How do you bind a surface that mixes greasy side chains, a strand with polar backbone groups, and a scatter of positively charged arginines? A binder has to cover the nonpolar parts without cutting the polar ones off from water and leaving them unpaired. That is the problem posed by this site on a DUF3293 domain-containing protein from Acetobacteraceae.

Target sequence: MNTVRPPSPAARSAYVRSLYRAPGLRVRIGRRPCGWPLPGRSIVLLSACNPAGVRLPDDVNAHRMGLLEDALRNVPHLLGEGRLGQWSEALFAAAMPLAPACRLARRFGQNAVVALRPGRAAFLVWLA

The starting design, a helical minibinder of 85 residues: MTKEEIKEIAKEVIEILKNPSLSTEEKLKKGKELIKYILSNVDPEEHPYALFLAESILSVLDEAEESGDEEAFEVVIELLERLIQ

The predicted pose of the binder on its target:
């Protein structure tokens, strides 16, 4: 049974405090992105790893990221990560509109995505 | 504020965003006023997830106002539907 459960307030705080990065891109929630390595004016950070914040084995997460990358086959994207202390999670930075990115992230059971616009503070879009 | 009151406000915002008689500017103004009302009146210890969703909704509406991105309303409606559940 793959039921998504509401994450704790502590889990949301972890997303907000994390450093997100990909080649040519560094992001913190509430700060303007450093770098803009993809075309267009909309980048979304999204993952397929660890649905609902439940840690899964690395090989399962790698398979899930492969499925997400296939879904992004016509979308410019870069492999990156989110990091807070010892915690690390793979993600993609994808040049796509926010709405389809949110729907895609929900398909992979994700609690949130990070939305980027040039020159504006990055913000968290809570999905759970 | 009660969960039922939050749900009723969320339904009202959905109706506003789907109302073809309102301009985009009117939808944004009315929608943001109601979401700010939730943010000002929700006890964060009682309804933390409603607070998280409302904060995201306001952020998306602010970006929609700046960018004119019509898909933003689809995102907001999806988040409001979560708030109703």

All structures here are computed, and every outcome is a prediction drawn from a modeled interface rather than a measurement.

At the start, the binder's third helix lies against the target strand from Phe123 to Trp126 and reaches the prolines near the target's N-terminus. Its fourth helix faces target Leu98, Ala99, Arg103 and Arg106. Each variant is made from the running best and compared with it.

## Variant 1: Ser59Ile

Ser59Ile ranks about level with the starting design and is not kept. On the binder's third helix, serine and isoleucine both rest against target Phe123, so the extra nonpolar bulk finds no new partner. Nearby, binder Glu66 gains a salt bridge to target Arg117 while binder Glu63 loses one to Arg120.

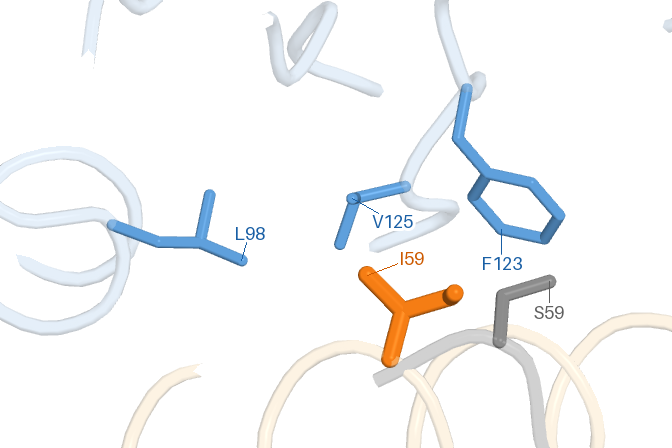
Ser59Ile, with the old side chain in gray, the new one in orange, and target Leu98, Phe123 and Val125 in blue. Throughout, dashed lines are the polar contacts of just the one model drawn; the text goes by what most predictions agree on, which may be fewer bonds.

## Variant 2: Glu78Ser

With Glu78Ser, the design ranks far lower. The glutamate, on the fourth helix, lies against target Arg103 and forms a salt bridge with it. Serine is short and neutral, so losing that pairing is a plausible cause, but the variant cannot be placed reliably enough to read its contacts.

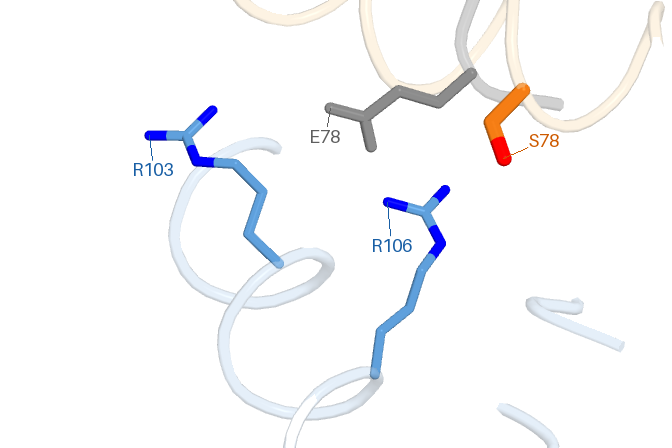
Glu78Ser beside target Arg103 and Arg106.

## Variant 3: Glu71Lys

Glu71Lys ranks lower, leaving the starting design in place. This fourth-helix glutamate only grazes target Pro97, Ala99 and Pro100, and the lysine variant's position on the target is uncertain. Reversing a charge near an arginine-bearing helix may be unfavorable, though no modeled contact establishes that.

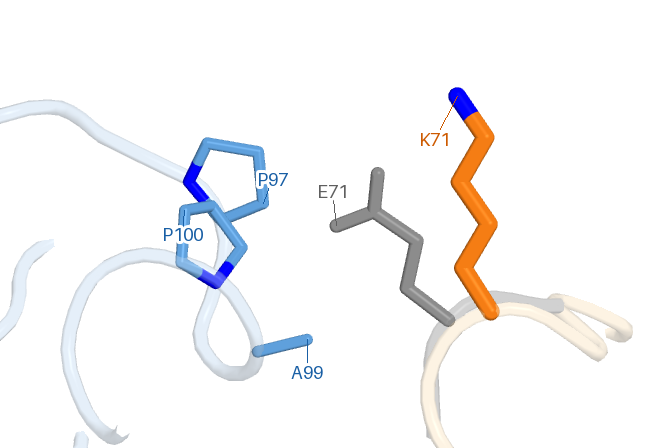
Glu71Lys near target Pro97, Ala99 and Pro100.

## Variant 4: Tyr49Arg

Tyr49Arg ranks far higher and becomes the running best. Early in the third helix, the tyrosine lies against target Pro6 and Pro7 and hydrogen-bonds to the Pro7 backbone. Arginine instead reaches Ala128, the target's last residue, and bonds to its backbone, while binder Arg82 gains a bond to the backbone of target Leu127.

A long, positive hydrogen-bond donor suits the exposed oxygens at a chain's end, which may explain the gain. In later models, however, Arg49 sits by target Pro6, so its exact partner is uncertain.

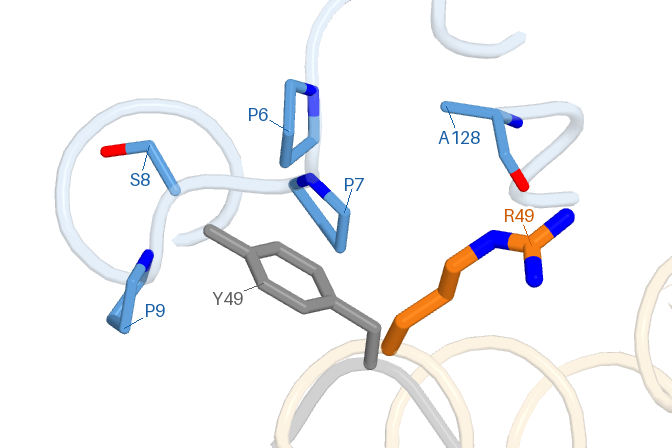
Tyr49Arg with target Pro6, Pro7, Ser8, Pro9 and Ala128.

## Variant 5: Glu63Tyr

The design ranks higher with Glu63Tyr, which is carried forward. The third-helix glutamate pairs with target Arg117 and Arg120. Tyrosine gives up those salt bridges but stays against Arg117 and Phe123, adds contact with Leu98, and hydrogen-bonds to Ser42 and the Leu98 backbone. A ring with a polar tip seems well matched to this partly greasy, partly polar spot.

Binder Val60 also gains contact with target Leu98 and Val125. Binder Glu78 loses its bridge to Arg103, so that pairing is apparently dispensable in this setting.

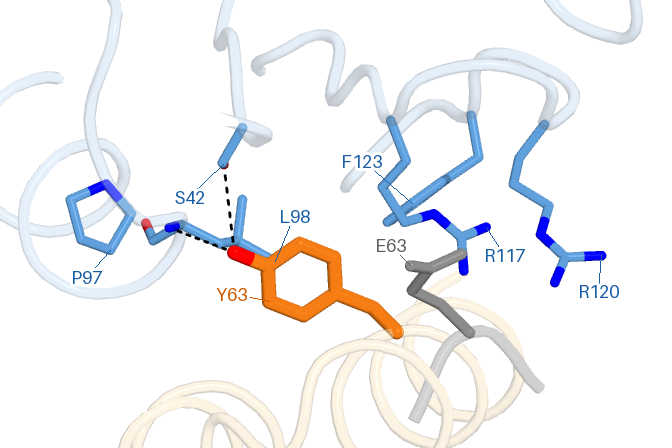
Glu63Tyr among target Ser42, Leu98, Arg117, Arg120 and Phe123.

## Variant 6: Leu53Glu and Glu71Gln

Together, Leu53Glu and Glu71Gln rank lower. Third-helix Leu53 touches target Trp126, whereas glutamate there holds no lasting contact. Glu71, which in the running best meets target Ala99 and pairs with Arg103, becomes a glutamine that only skims that region. Either the lost nonpolar contact or the lost charge pair could be responsible.

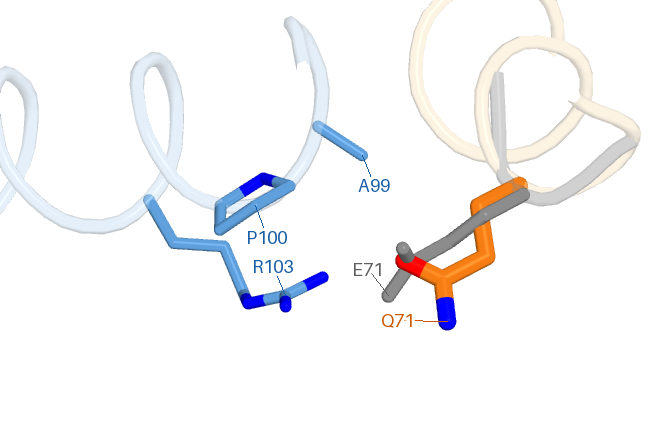
Glu71Gln beside target Ala99, Pro100 and Arg103.

## Variant 7: Asp62Gln

Asp62Gln leaves the ranking essentially unchanged and is set aside. The third-helix aspartate only brushes target Arg117, and glutamine finds no steady partner. A charge this peripheral appears to contribute little.

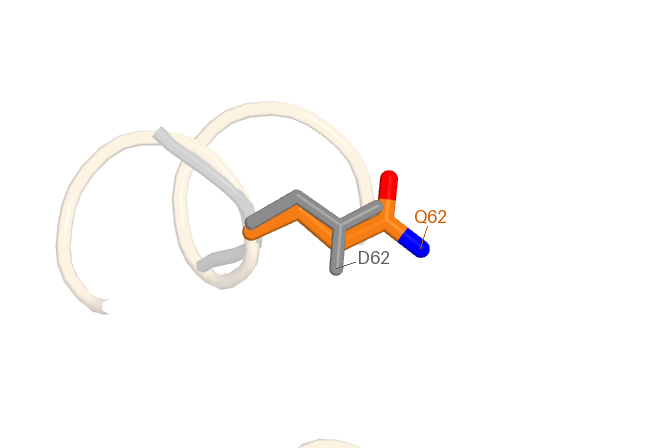
Asp62Gln, with no target residue near enough to be drawn.

## Variant 8: Tyr63Ala

Tyr63Ala ranks lower than the running best. Alanine touches target Phe123 and Arg120 but cannot make the tyrosine's hydrogen bonds to Ser42 and Leu98, and binder Val60 loses its contact with Leu98 and Val125. New contacts elsewhere, including with target Pro7, do not compensate. This suggests that tyrosine earns its place through its own ring and hydroxyl, beyond simply replacing a glutamate.

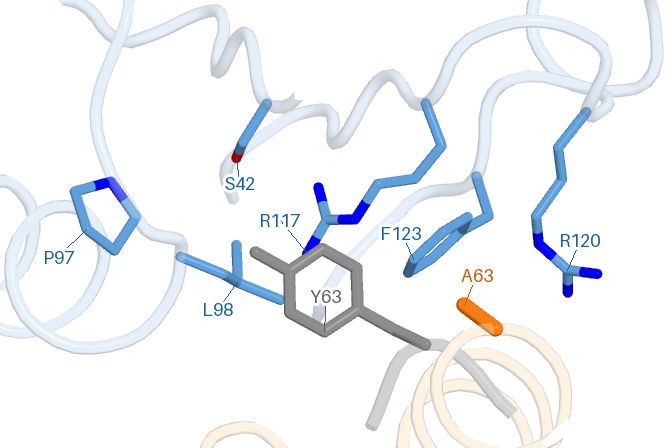
Tyr63Ala among target Ser42, Leu98, Arg117, Arg120 and Phe123.

## Variant 9: Asp62Leu

With Asp62Leu the ranking holds steady, and the running best stays as it is. Leucine, like aspartate, makes only glancing contact with target Arg117. Acidic, neutral polar and greasy side chains all fare alike here, as expected at the rim of an interface.

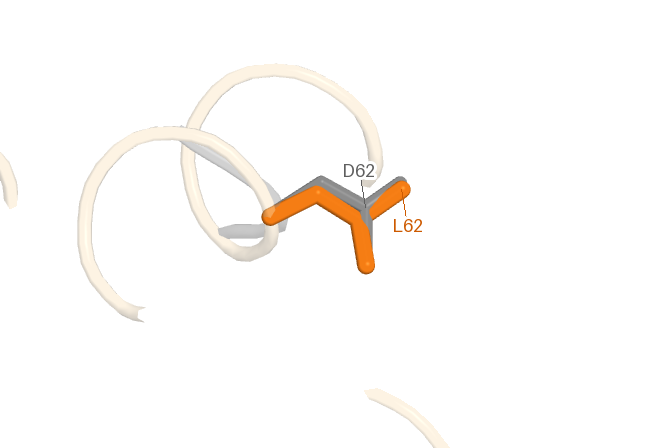
Asp62Leu, with no target residue within drawing distance.

## Variant 10: Phe52Tyr and Glu66Asp

The pair Phe52Tyr and Glu66Asp ranks higher, and both third-helix substitutions are kept. Tyrosine retains the ring's contacts with target Arg12 and Trp126, trades Pro9 for Pro7, and adds a hydrogen bond to the Ala128 backbone. The shorter aspartate preserves the salt bridges to target Arg117 and Arg120, now leaning on Arg117. Binder Glu55 loses its bridge to Arg12. The new hydrogen bond is an attractive explanation, but this variant cannot separate the two substitutions.

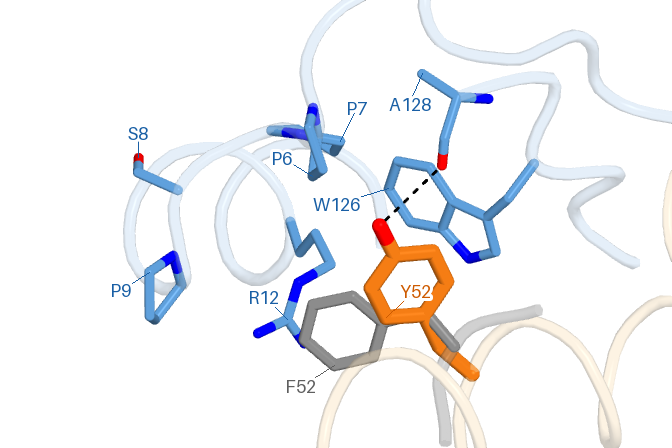
Phe52Tyr with target Pro7, Pro9, Arg12, Trp126 and Ala128.

## Variant 11: Glu74Gln

Glu74Gln ranks about the same and is not adopted. The fourth-helix glutamate forms a salt bridge with target Arg103, while glutamine has no consistent contact. The loss may be cheap because binder Glu71 can pair with the same arginine.

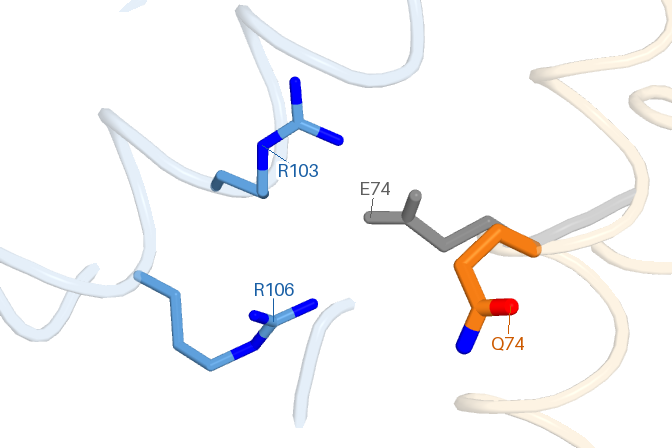
Glu74Gln near target Arg103 and Arg106.

## Variant 12: Ser56Thr and Leu79Trp

Combining Ser56Thr with Leu79Trp sends the design far lower in the ranking. In the running best, third-helix Ser56 hydrogen-bonds to the backbone of target Leu124 and Trp126. Threonine loses those bonds and simply rests against Val125.

On the fourth helix, Leu79 hardly reaches the strand, whereas tryptophan bonds to the Trp126 backbone and spreads over target Trp126, Leu127 and Ala128. Meanwhile, binder Tyr52 loses contact with Pro7, and binder Arg82 stops resting against Leu127. Added bulk at either position may disturb the close fit along the strand.

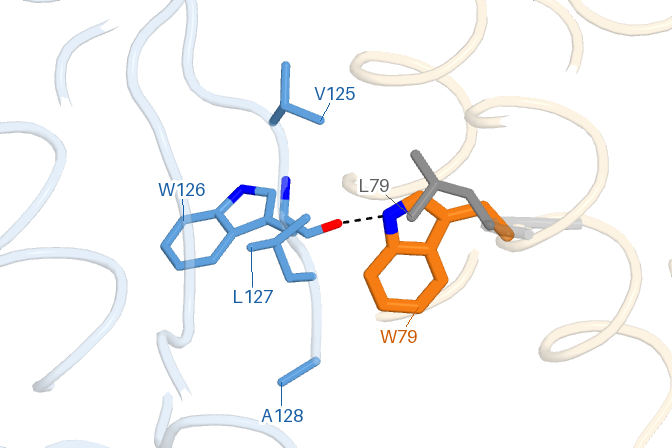
Leu79Trp against target Val125, Trp126, Leu127 and Ala128.

## Variant 13: Arg49Phe and Ser56Thr

Arg49Phe with Ser56Thr ranks lower. Arginine's contact with target Pro6 gives way to a faint one between phenylalanine and Arg12. Threonine again misses the serine's bonds to the strand, and binder Tyr52 loses its bond to Ala128. Threonine's extra methyl group may get in the way, but it is never tested alone, and removing the arginine could matter as much.

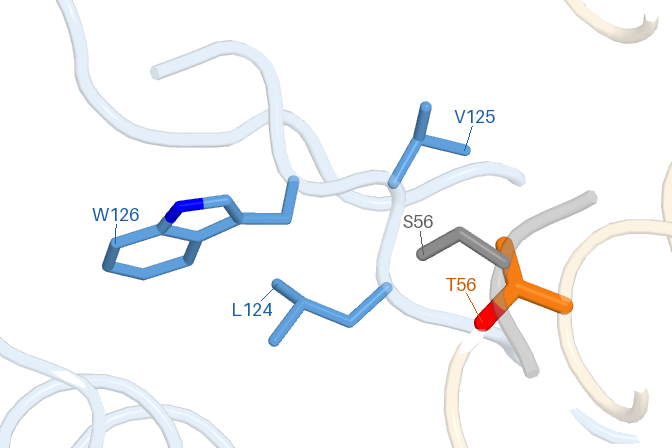
Ser56Thr beside target Leu124, Val125 and Trp126.

## Variant 14: Glu74Asp

Glu74Asp makes no real difference to the ranking, so glutamate stays. Aspartate keeps the charge but loses the salt bridge to target Arg103, presumably for lack of reach. As with glutamine here, the design seems to manage without that bridge.

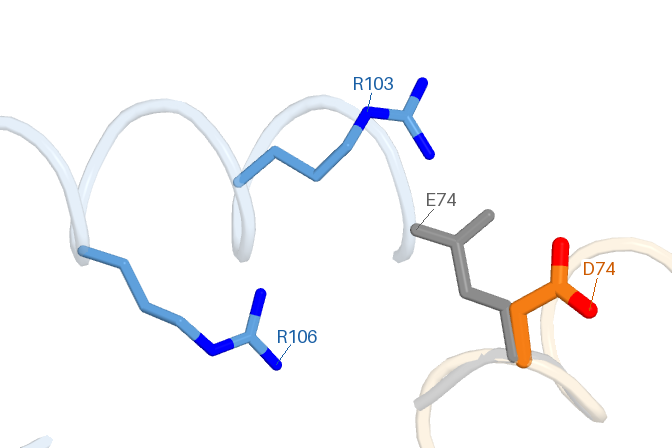
Glu74Asp near target Arg103 and Arg106.

## Variant 15: Tyr52Phe and Ser59Met

A variant carrying Tyr52Phe and Ser59Met ranks lower. Phenylalanine keeps the ring contacts and adds target Ser8 and Pro9, and binder Glu55 regains its bridge to Arg12, but the hydrogen bond to Ala128 is gone. Methionine meets target Phe123 just as serine does. Since isoleucine at position 59 is neutral in an earlier background, the missing tyrosine hydroxyl is the likelier cause, though methionine is not ruled out.

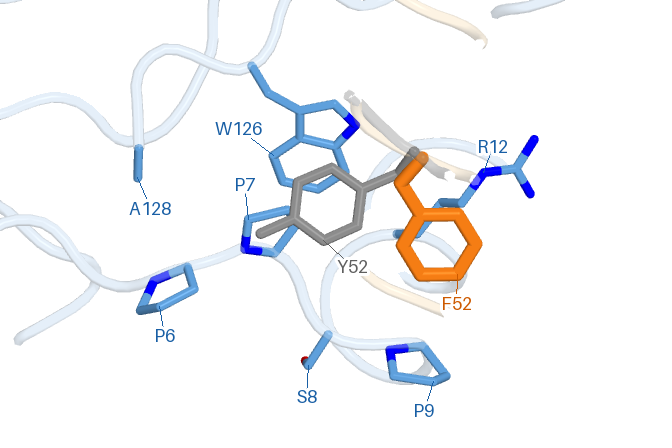
Tyr52Phe with target Pro7, Ser8, Pro9, Arg12, Trp126 and Ala128.

## Variant 16: Tyr52Pro

Tyr52Pro ranks lower, and tyrosine is retained. Proline touches only target Arg12, giving up Pro7, Trp126 and the bond to Ala128. It also lacks the backbone NH that a helix normally uses, so local distortion may add to the cost of losing the aromatic ring.

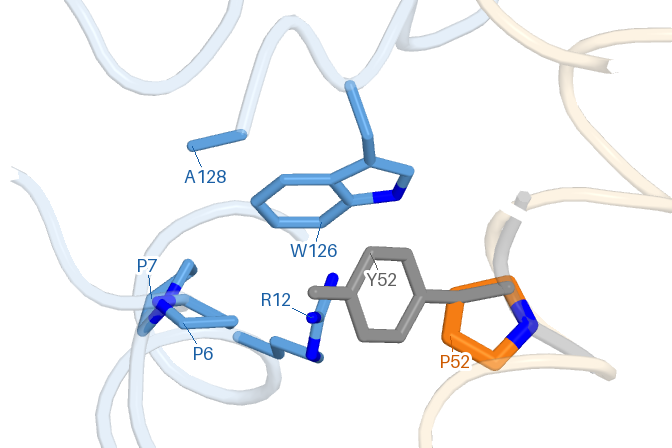
Tyr52Pro with target Pro6, Pro7, Arg12, Trp126 and Ala128.

## Variant 17: Leu79Gln

Leu79Gln ranks higher and joins the running best. Leucine only skims target Val125 and Trp126, while glutamine hydrogen-bonds to the Trp126 backbone. Binder Arg82 shifts its packing from target Leu127 to Val4. A slim, flexible amide probably satisfies the strand's backbone without crowding it. Tryptophan bonds to the same residue in variant 12, but its bulk and the accompanying Ser56Thr prevent a clean comparison.

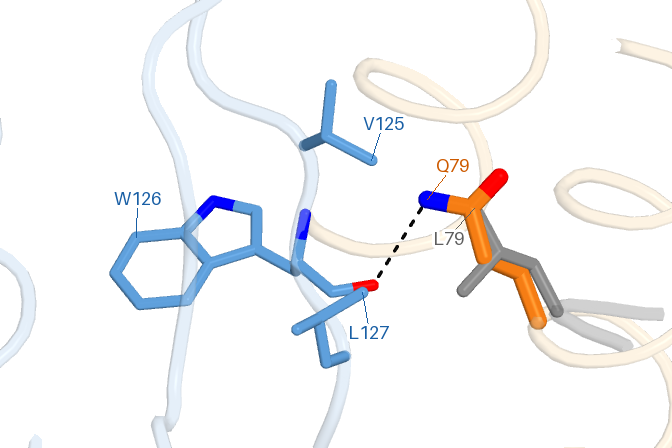
Leu79Gln beside target Val125, Trp126 and Leu127.

## What this target wants

The best design overall carries Tyr49Arg, Phe52Tyr, Glu63Tyr, Glu66Asp and Leu79Gln. It ranks far higher than the start, and its interface is predicted with confidence.

Final sequence: MTKEEIKEIAKEVIEILKNPSLSTEEKLKKGKELIKYILSNVDPEEHPRALYLAESILSVLDYAEDSGDEEAFEVVIEQLERLIQ

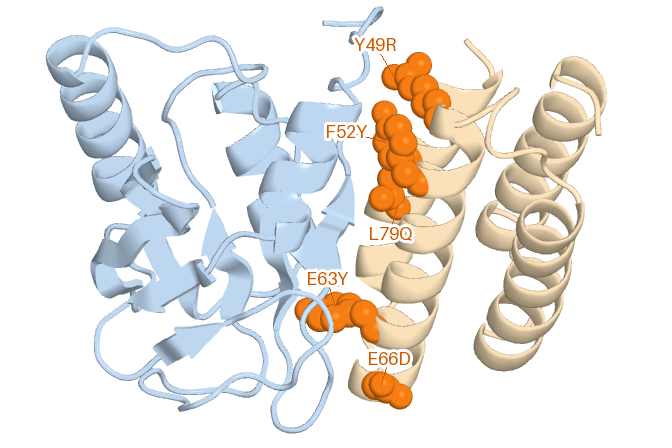
The whole final complex, with the target in pale blue, the binder in pale orange, and side chains that differ from the start as orange spheres.

Above all, the predictions favor side chains that hydrogen-bond to the backbone of the target's last strand and tail. Binder Ser56 pairs with Leu124 and Trp126, binder Gln79 with Trp126, and binder Arg82 with Leu127. At binder position 49 they favor arginine, a long donor within reach of both ends of the target chain.

They also favor tyrosine at binder positions 52 and 63, where a ring can cover nonpolar surface while its hydroxyl finds a polar partner. Tyr52 lies on target Trp126 and bonds to Ala128, and Tyr63 lies on target Leu98 and Phe123 and bonds to Ser42. Binder Val60 and Val75 supply compact nonpolar contacts.

Acidic residues suit the target's arginines, with binder position 66 facing Arg117 and Arg120 and position 71 facing Arg103. Binder Glu78 is worth keeping, although its salt bridge does not persist. Positions 62 and 74 tolerate the substitutions tried, and position 59 accepts isoleucine.

The predictions argue against removing either tyrosine ring, placing lysine at 71, or placing serine at 78. Threonine at 56, tryptophan at 79, glutamate at 53 and phenylalanine at 49 are also suspect, though each is seen only alongside another substitution.